# A helical minibinder against the ribonuclease VapC

The starting design was a 66-residue, three-helix minibinder that lay with its first helix along the bacterial ribonuclease VapC. All structures and binding effects described here were computed, not measured, and may be mistaken.

Target sequence: MILLDTHVLIWALDDDARLGGQARAVLDQAGAAGGVFVSAITPWEIAMLVHKGRLALADDVGAWLETVLALPALRLAALEPAIAVGSVRLPGTLHADPADRIIIATARHLGSSLLTADRAILDYGDAGHVRVIDASR

Starting binder: SLVKLLKIGVKVFRILRRRGVSPEDSSKAHAAFKEETAGEEEEDEFEEVLQAILAELERRKAAEAQ

Folding the sequences together gives this model.
């Protein structure tokens, strides 16, 4: 069971070379088991990236997200109250924006690994607070 | 590969949306897909992905009806 960080979802949809070969193998295994998840905060992050001009899409972002979230290979993890509260109460030292905290709390709630290339999140995982897989590898 | 499935799936949904066809209308979805993908190098893979999408959407609708 794997939760995708927002940039990993974007890389996968674009077949981006930054998504490493080991990460692709992990995705294939999790996908075959129906265990690839996306946080409910990820649609908001993508909309913000488009709004800020940091991500360009061929479609309206709303239409694009509807398409992506309907894909059978992806499952949406709802933002339940327990996840929201847990995101504020994360153990250890973590200086991360609210969206990263929600994604980490979602992975902890699911008991999943978090696939990410974000160095701060990978370091947080190395401290033992969430299971992580480096998406760049 | 999952990455290839995701890319093809986006294209399938774009085709269906442009044509105003619901994925649940299997015969219309298949016909629209065949017209749009005729002569494309991945034509057979598009058909496989379309069938997977339709099956998953039916599963999700059944789960919502409980």
């Amino acid at each position: 069971m794997i939760l995708l960080d927002t940039h990993v979802l974007i890389w996968a949809l674009d077949d981006d070379a930054r998504l490493g070969g080991q990460a692709r193998a992990v995705l294939d295994q999790a996908g075959a088991a129906g265990g690839v998840f996306v946080s409910a905060i990820t649609p908001w992050e993508i909309a913000m990236l488009v709004h800020k001009g940091r991500l360009a899409l061929a479609d309206d972002v709303g239409a694009w997200l509807e398409t992506v979230l309907a894909l059978p290979a992806l499952r949406l993890a709802a933002l339940e109250p327990a996840i929201a509260v847990g995101s504020v109460r994360l153990p250890g030292t973590l200086h991360a924006d609210p969206a990263d905290r929600i994604i980490i709390a979602t992975a902890r709630h699911l008991g999943s690994s978090l696939l990410t290339a974000d160095r701060a999140i990978l370091d947080y995982g190395d401290a033992g607070h969430v299971r992580v897989i480096d998406a760049s590898r | 590969s999952l990455v290839k499935l995701l890319k093809i799936g986006v294209k399938v949904f774009r085709i269906l949306r442009r044509r105003g066809v619901s994925p649940e209308d299997s015969s219309k979805a298949h016909a629209a897909f065949k017209e749009e993908t005729a002569g494309e190098e991945e034509e057979d893979e598009f058909e496989e992905v379309l069938q997977a999408i339709l099956a998953e959407l039916e599963r999700r609708k059944a789960a919502e009806a409980q």

The binder's Leu2, Val3, Leu6 and Phe13 made a nonpolar stripe, touching target residues that included Leu27, Ala12, Leu74 and Leu71, respectively. Alongside it, the binder's Lys7 paired with the target's Asp15, and its Arg14 and Arg17 with the target's Asp59. From the third helix, Ile53 and Glu56 rested on the target's Pro72, and Arg60 hydrogen-bonded to the backbone of the target's Leu69.

Each mutant was made from and compared with the best design so far, called the parent.

## The first helix and its nonpolar face

V3L/V10E was predicted to bind worse than the starting design, and could not be placed reliably on VapC. The binder's Val3 had sat against the target's Ala12 and Asp15, while its Val10 grazed the target's Leu13, Thr67, Val68 and Leu71. Burying a carboxylate in that largely nonpolar patch would be costly, though the longer leucine may also have interfered.

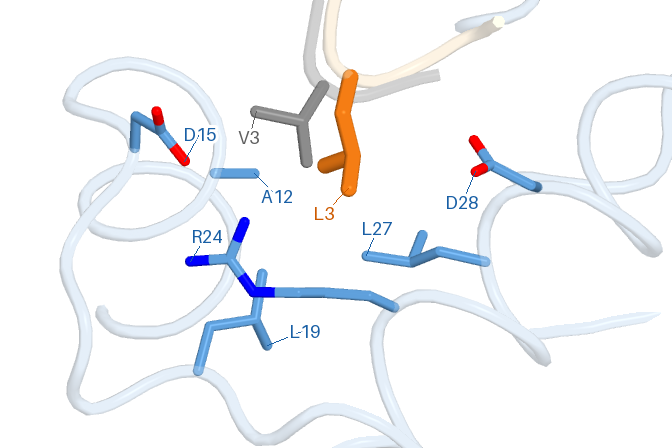
V3L near the target's Ala12 and Asp15, with the old side chain gray, the new one orange and target residues blue. Here and below, any dashes link polar atoms that lie close in one sampled model; the text counts only contacts that most of the models share.

L2A/V3F/F13S/A52Q was also predicted to impair binding, leaving the pose uncertain. It trimmed the side chains that had covered the target's Leu27 (from position 2) and Thr67, Ala70 and Leu71 (from position 13), put a ring at position 3, and altered a marginal contact with the target's Pro72. The loss of nonpolar surface is a plausible cause.

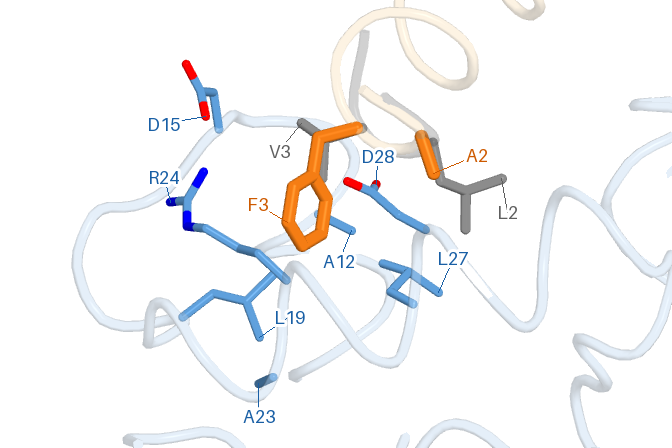
V3F and L2A near the target's Ala12, Asp15, Leu27 and Asp28.

With L2Y/L6Y, binding was again predicted to be worse, and no dependable complex emerged. The leucines had fitted against the target's Leu27, Leu71 and Leu74. Tyrosine is broader and carries a hydroxyl that needs a partner, so it may have suited one or both sites poorly.

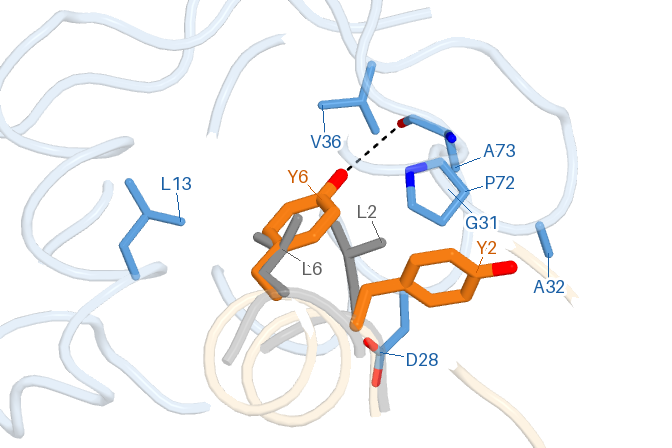
L2Y and L6Y near the target's Leu13, Asp28, Val36 and Pro72.

V10A/L57A was predicted to bind better and became the parent. The binder's Ala10 still brushed the target's Leu13, Thr67 and Leu71, while position 57 gave up a faint contact with the target's Ala70. The binder's Arg14 now lay against its salt-bridge partner, Asp59. Smaller side chains may have let the helices settle more comfortably.

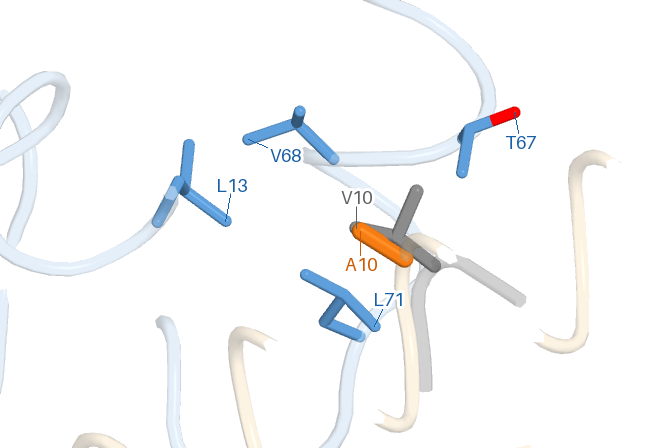
V10A beside the target's Leu13, Thr67, Val68 and Leu71.

K7S/R60L left predicted binding about the same, so the parent stayed. The binder's Ser7 touched the target's Leu13 instead of pairing with Asp15, and Leu60 lost the arginine's contacts with the target's Leu69 and Ala70. The binder's Lys4 took over the salt bridge to Asp15, which may have cushioned the loss.

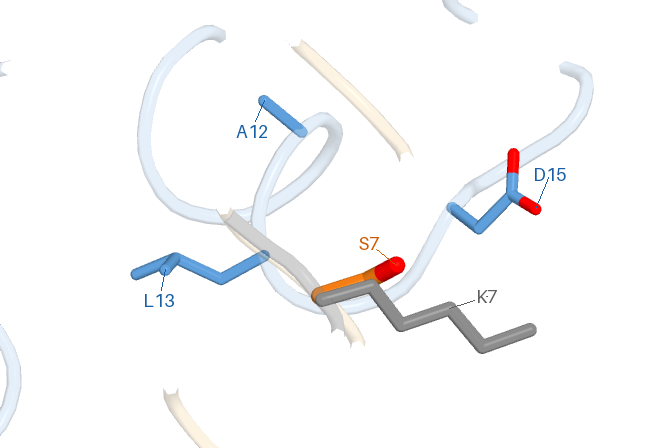
K7S beside the target's Ala12, Leu13 and Asp15.

## The Pro72 loop and the acidic edge

H30V/K34E was predicted to improve binding and was carried forward. Neither second-helix position had held a lasting contact, but both now leaned on the target's Pro72, whose ring suits valine and the aliphatic part of glutamate. The first helix's contacts shifted too. Leu6 reached the target's Leu13, Phe13 traded the target's Leu71 for Glu66, Arg17 switched from Asp59 to Glu66, and Lys7 lost its salt bridge. Recruiting the second helix probably outweighed those losses.

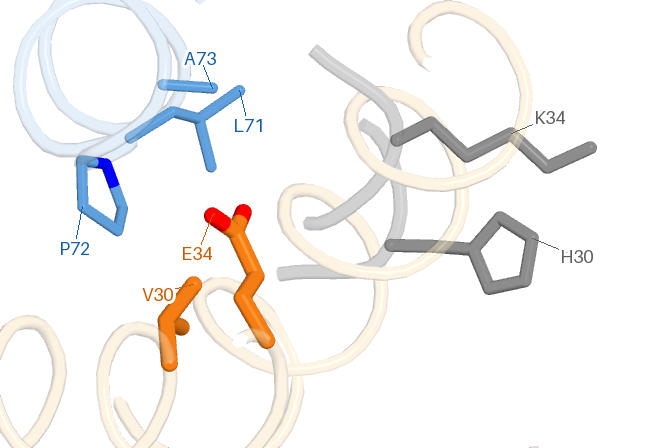
H30V and K34E near the target's Leu71, Pro72 and Ala73, with the old binder laid onto the new pose.

The mutant V12L/F13Y/S27A/L50F was predicted to bind better still and replaced the parent. The binder's Tyr13 kept the ring against the target's Glu66, Thr67 and Ala70 and added a hydrogen bond to Glu66, a natural partner for its hydroxyl. Ala27 gave up serine's bond to the backbone of the target's Ala70, and positions 12 and 50 stayed off the interface. The tyrosine is an attractive explanation, but it was not tested alone.

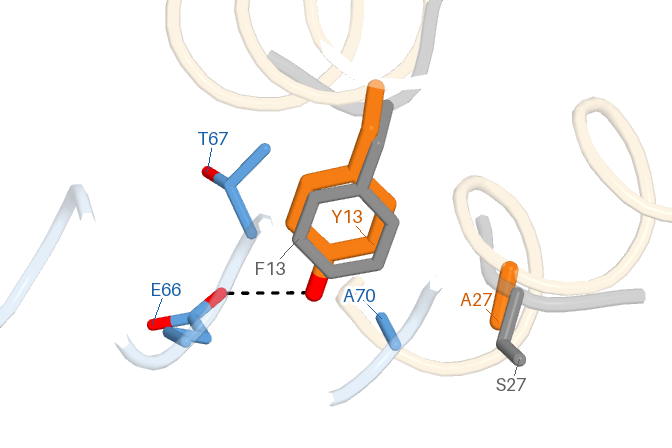
F13Y and S27A near the target's Glu66, Thr67 and Ala70.

L6F/R18S/P23F/V30L was predicted to impair binding. The binder's Phe6 additionally reached the target's Ala73, Phe23 lay on the target's Glu66, and Leu30 spread across the target's Ala70, Leu71 and Pro72. Ser18, however, lost the salt bridge that the binder's Arg18 had been making with the target's Asp59. The extra packing may have crowded the interface, or simply failed to repay the missing charge.

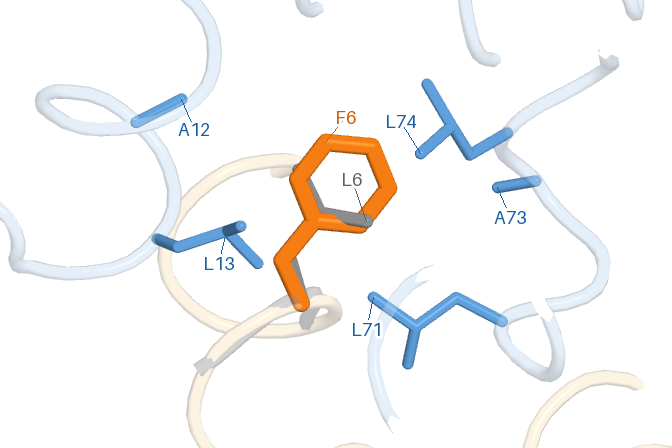
L6F among the target's Ala12, Leu13, Leu71, Ala73 and Leu74.

For K7V/G9Q/R14M/R17H, the prediction was likewise worse binding. The binder's Val7 and Gln9 made only glancing contacts. Met14 and His17 both touched the target's Ala63, but the arginines' salt bridges to Asp59 and Glu66 were gone. So were the binder's Tyr13 hydrogen bond and its Leu2 contact with the target's Gly31. Largely neutral side chains were probably poor substitutes opposite these carboxylates.

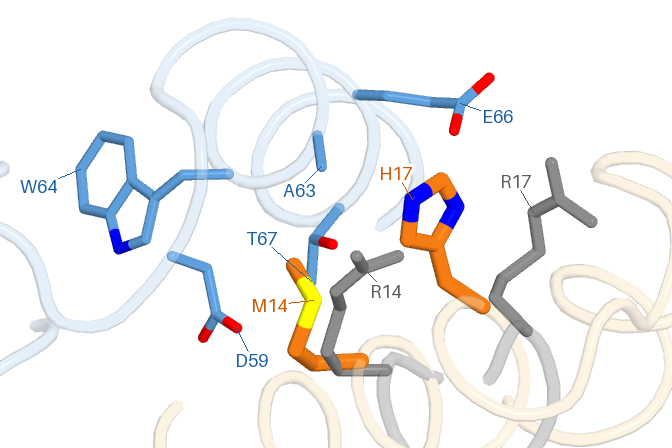
R14M and R17H near the target's Asp59, Ala63 and Glu66.

Y13F/R17L/V30F/E34A was predicted to bind far worse, with no trustworthy pose. It removed the binder's hydroxyl and positive charge facing the target's Glu66, put a bulky ring where Val30 had met the target's Pro72, and cut back the glutamate that had touched Pro72 and Ala73. Phe13 had served in earlier parents, so that reversion alone seems unlikely to explain the collapse.

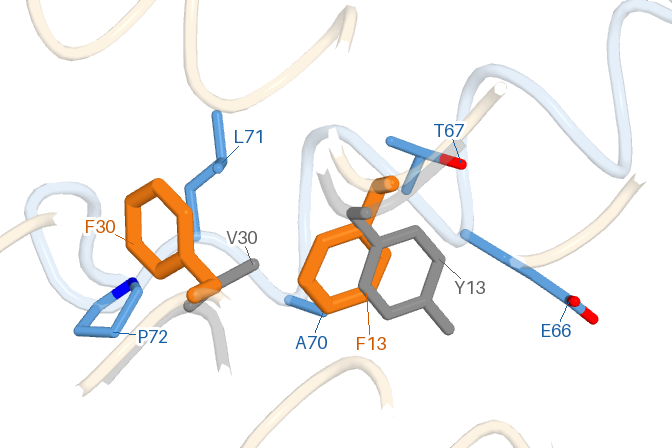
Y13F and V30F near the target's Glu66, Thr67, Ala70 and Pro72.

## The rim and the outer surface

E42D/A65D was predicted to improve binding and was kept. Neither binder position, one in a loop and one near the C-terminus, engaged VapC before or after, so the contacts offer no explanation.

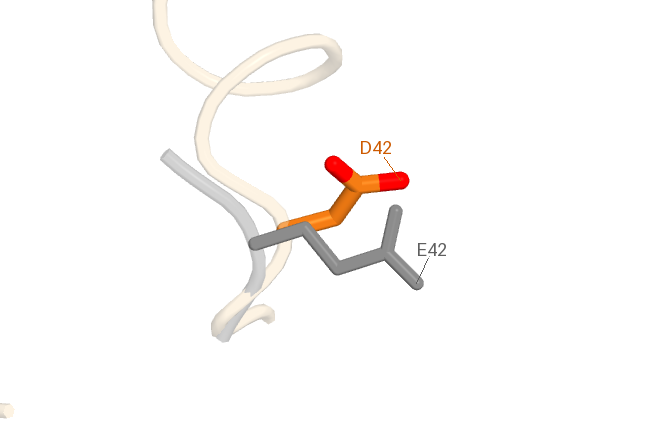
E42D, with no target residue close enough to be drawn.

Better binding was also predicted for L5M/I8G/E24K, which became the parent. The binder's Met5 skimmed the target's Ala73 just as leucine had, and positions 8 and 24 stayed clear. Elsewhere, the binder's Val30 moved from the target's Pro72 to Leu71, and its Lys7 drew away from the target's Leu13. These small rearrangements do not clearly account for the gain.

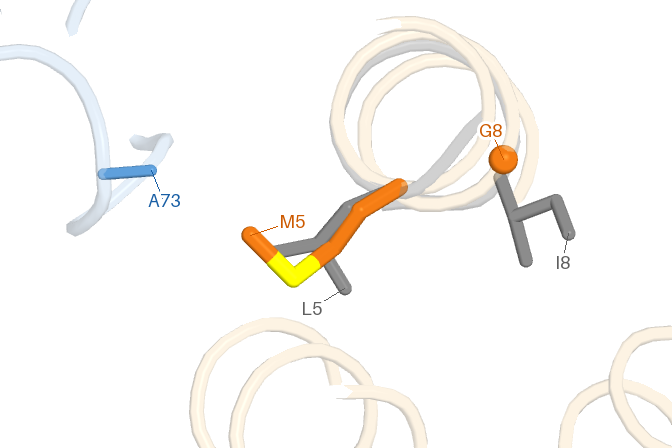
L5M and I8G, shown with the target's Ala73.

P23R/E41D/E45I/E58L was predicted to bind better and was adopted in turn. The binder's Pro23 had scarcely reached the target's Glu66, whereas Arg23 lay along it and formed a salt bridge, joining the binder's Tyr13 and Arg17 around that carboxylate. The arginine is the likeliest contributor, although the other changes, all away from VapC, could have acted indirectly.

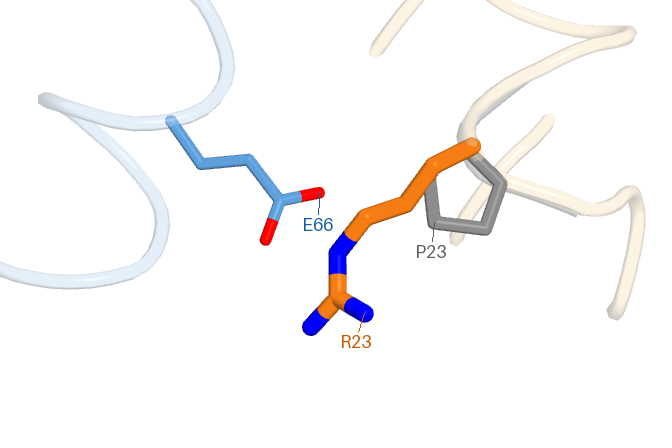
P23R beside the target's Glu66.

## The polar contacts and the N-terminal leucines

K7F/Y13H/R17K/R23Y was predicted to impair binding severely, and its placement became unreliable. Phenylalanine replaced the binder's lysine beside the target's Asp14 and Asp15, and the other changes altered every partner of the target's Glu66. Lysine retains the charge but lacks arginine's broad hydrogen-bonding group, and histidine is shorter than tyrosine, so that polar cluster probably came apart.

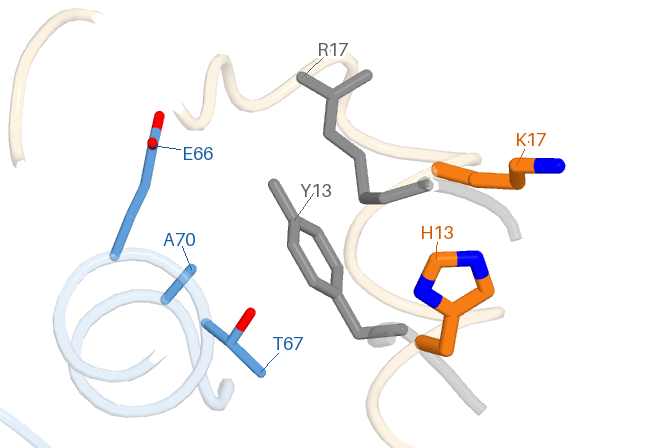
Y13H and R17K near the target's Glu66, Thr67 and Ala70.

K7N/R17F/E34N, too, was predicted to bind far worse. The binder's Asn7 gained a hydrogen bond to the backbone of the target's Leu13, and its Val3 reached the target's Arg24. But Phe17 made no lasting contact, and both Arg17's salt bridge and Tyr13's hold on the target's Glu66 disappeared. Asn34 still touched the target's Pro72 but lost glutamate's hydrogen bond to the Ala73 backbone. Since serine had been tolerated at position 7, positions 17 and 34 are the stronger suspects.

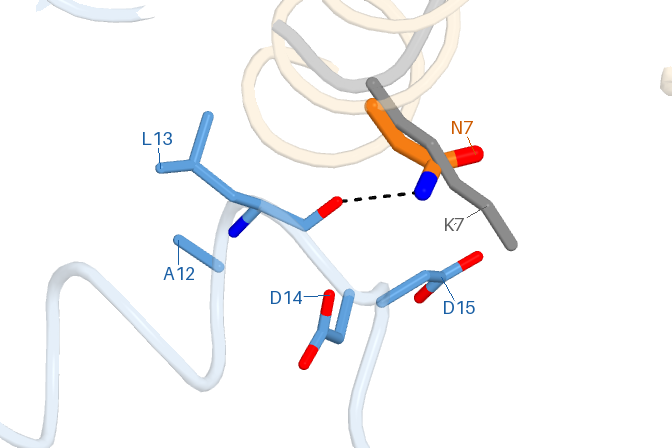
K7N beside the target's Ala12, Leu13, Asp14 and Asp15.

For L2D/E34L, predicted binding was far worse, and the binder took up a different pose. Its Leu2 had rested on the target's Leu27 and Gly31, with a backbone hydrogen bond to Asp28, and its Glu34 had held the Pro72–Ala73 loop. Neither replacement stayed in contact. Aspartate is ill suited to a nonpolar site beside another acid, and a leucine side chain cannot hydrogen-bond, so either could have dislodged the binder.

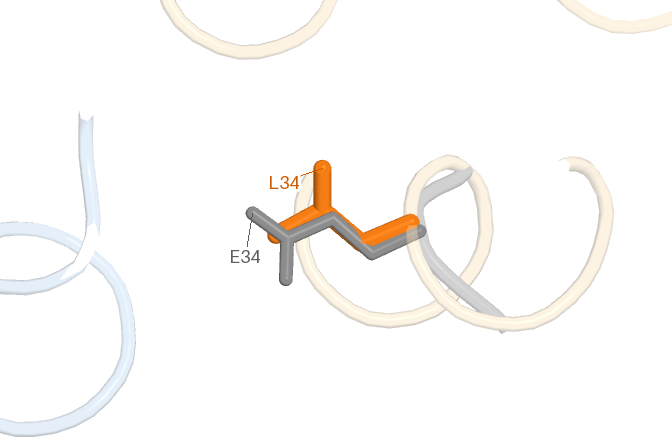
E34L, with the old binder laid onto the new pose and no target residue close enough to be drawn.

L6V/A31T made little difference to predicted binding and was not kept. The binder's Val6 retained the target's Leu74 and exchanged Leu71 for Ala12 and Leu13, while Thr31 grazed the target's Pro72 as alanine had. The binder's Leu2 shifted from the target's Gly31 to Val36, and its Lys7 regained the target's Leu13. This patch apparently accommodated a smaller aliphatic residue by repacking.

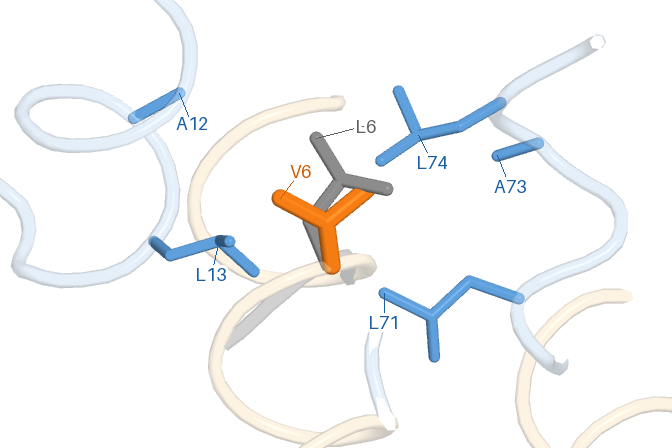
L6V among the target's Ala12, Leu13, Leu71, Ala73 and Leu74.

## What VapC asks of a binder

The best design was the parent established by P23R/E41D/E45I/E58L, which also carried V10A/L57A, H30V/K34E, V12L/F13Y/S27A/L50F, E42D/A65D and L5M/I8G/E24K. It was predicted to bind far better than the start, with a confidently modelled interface formed by its first two helices.

Final binder: SLVKMLKGGAKLYRILRRRGVSRKDSAKAVAAFEEETAGEDDEDIFEEVFQAILAEALRRKAAEDQ

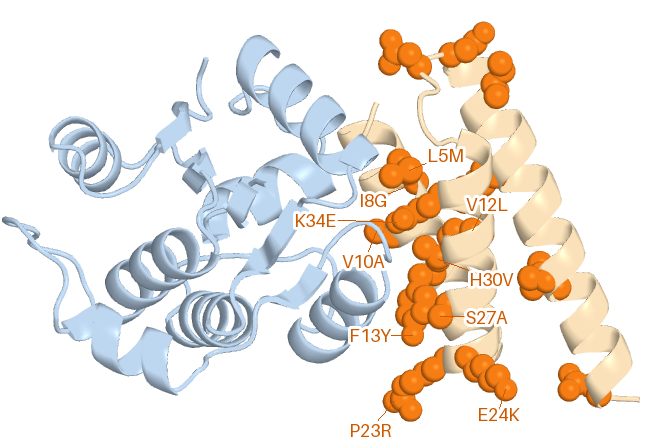
The whole final complex, with the target pale blue, the binder pale orange and side chains that differ from the start as orange spheres.

Because changes came in groups, preferences at single positions remain inferences. The predictions favor modest aliphatic side chains on the first helix: Leu2 against the target's Leu27, Val3 against its Ala12, leucine or valine at position 6 against its Leu74, and a small Ala10. On the second helix they favor a compact Val30 beside the target's Leu71, and Glu34 lying on its Pro72 and hydrogen-bonding to the Ala73 backbone.

The target's acidic edge was best met by positive charges and hydrogen-bond donors, with the binder's Arg14 and Arg18 facing Asp59 and its Tyr13, Arg17 and Arg23 surrounding Glu66. The salt bridge from the binder's Lys7 to the target's Asp15 appeared dispensable.

The predictions argue against acids at binder positions 2 and 10, aromatic rings at 2, 3, 6 and 30, and replacing Arg17 or Glu34. Added nonpolar contact did not rescue mutants that gave up their salt bridges to the target's Asp59 or Glu66.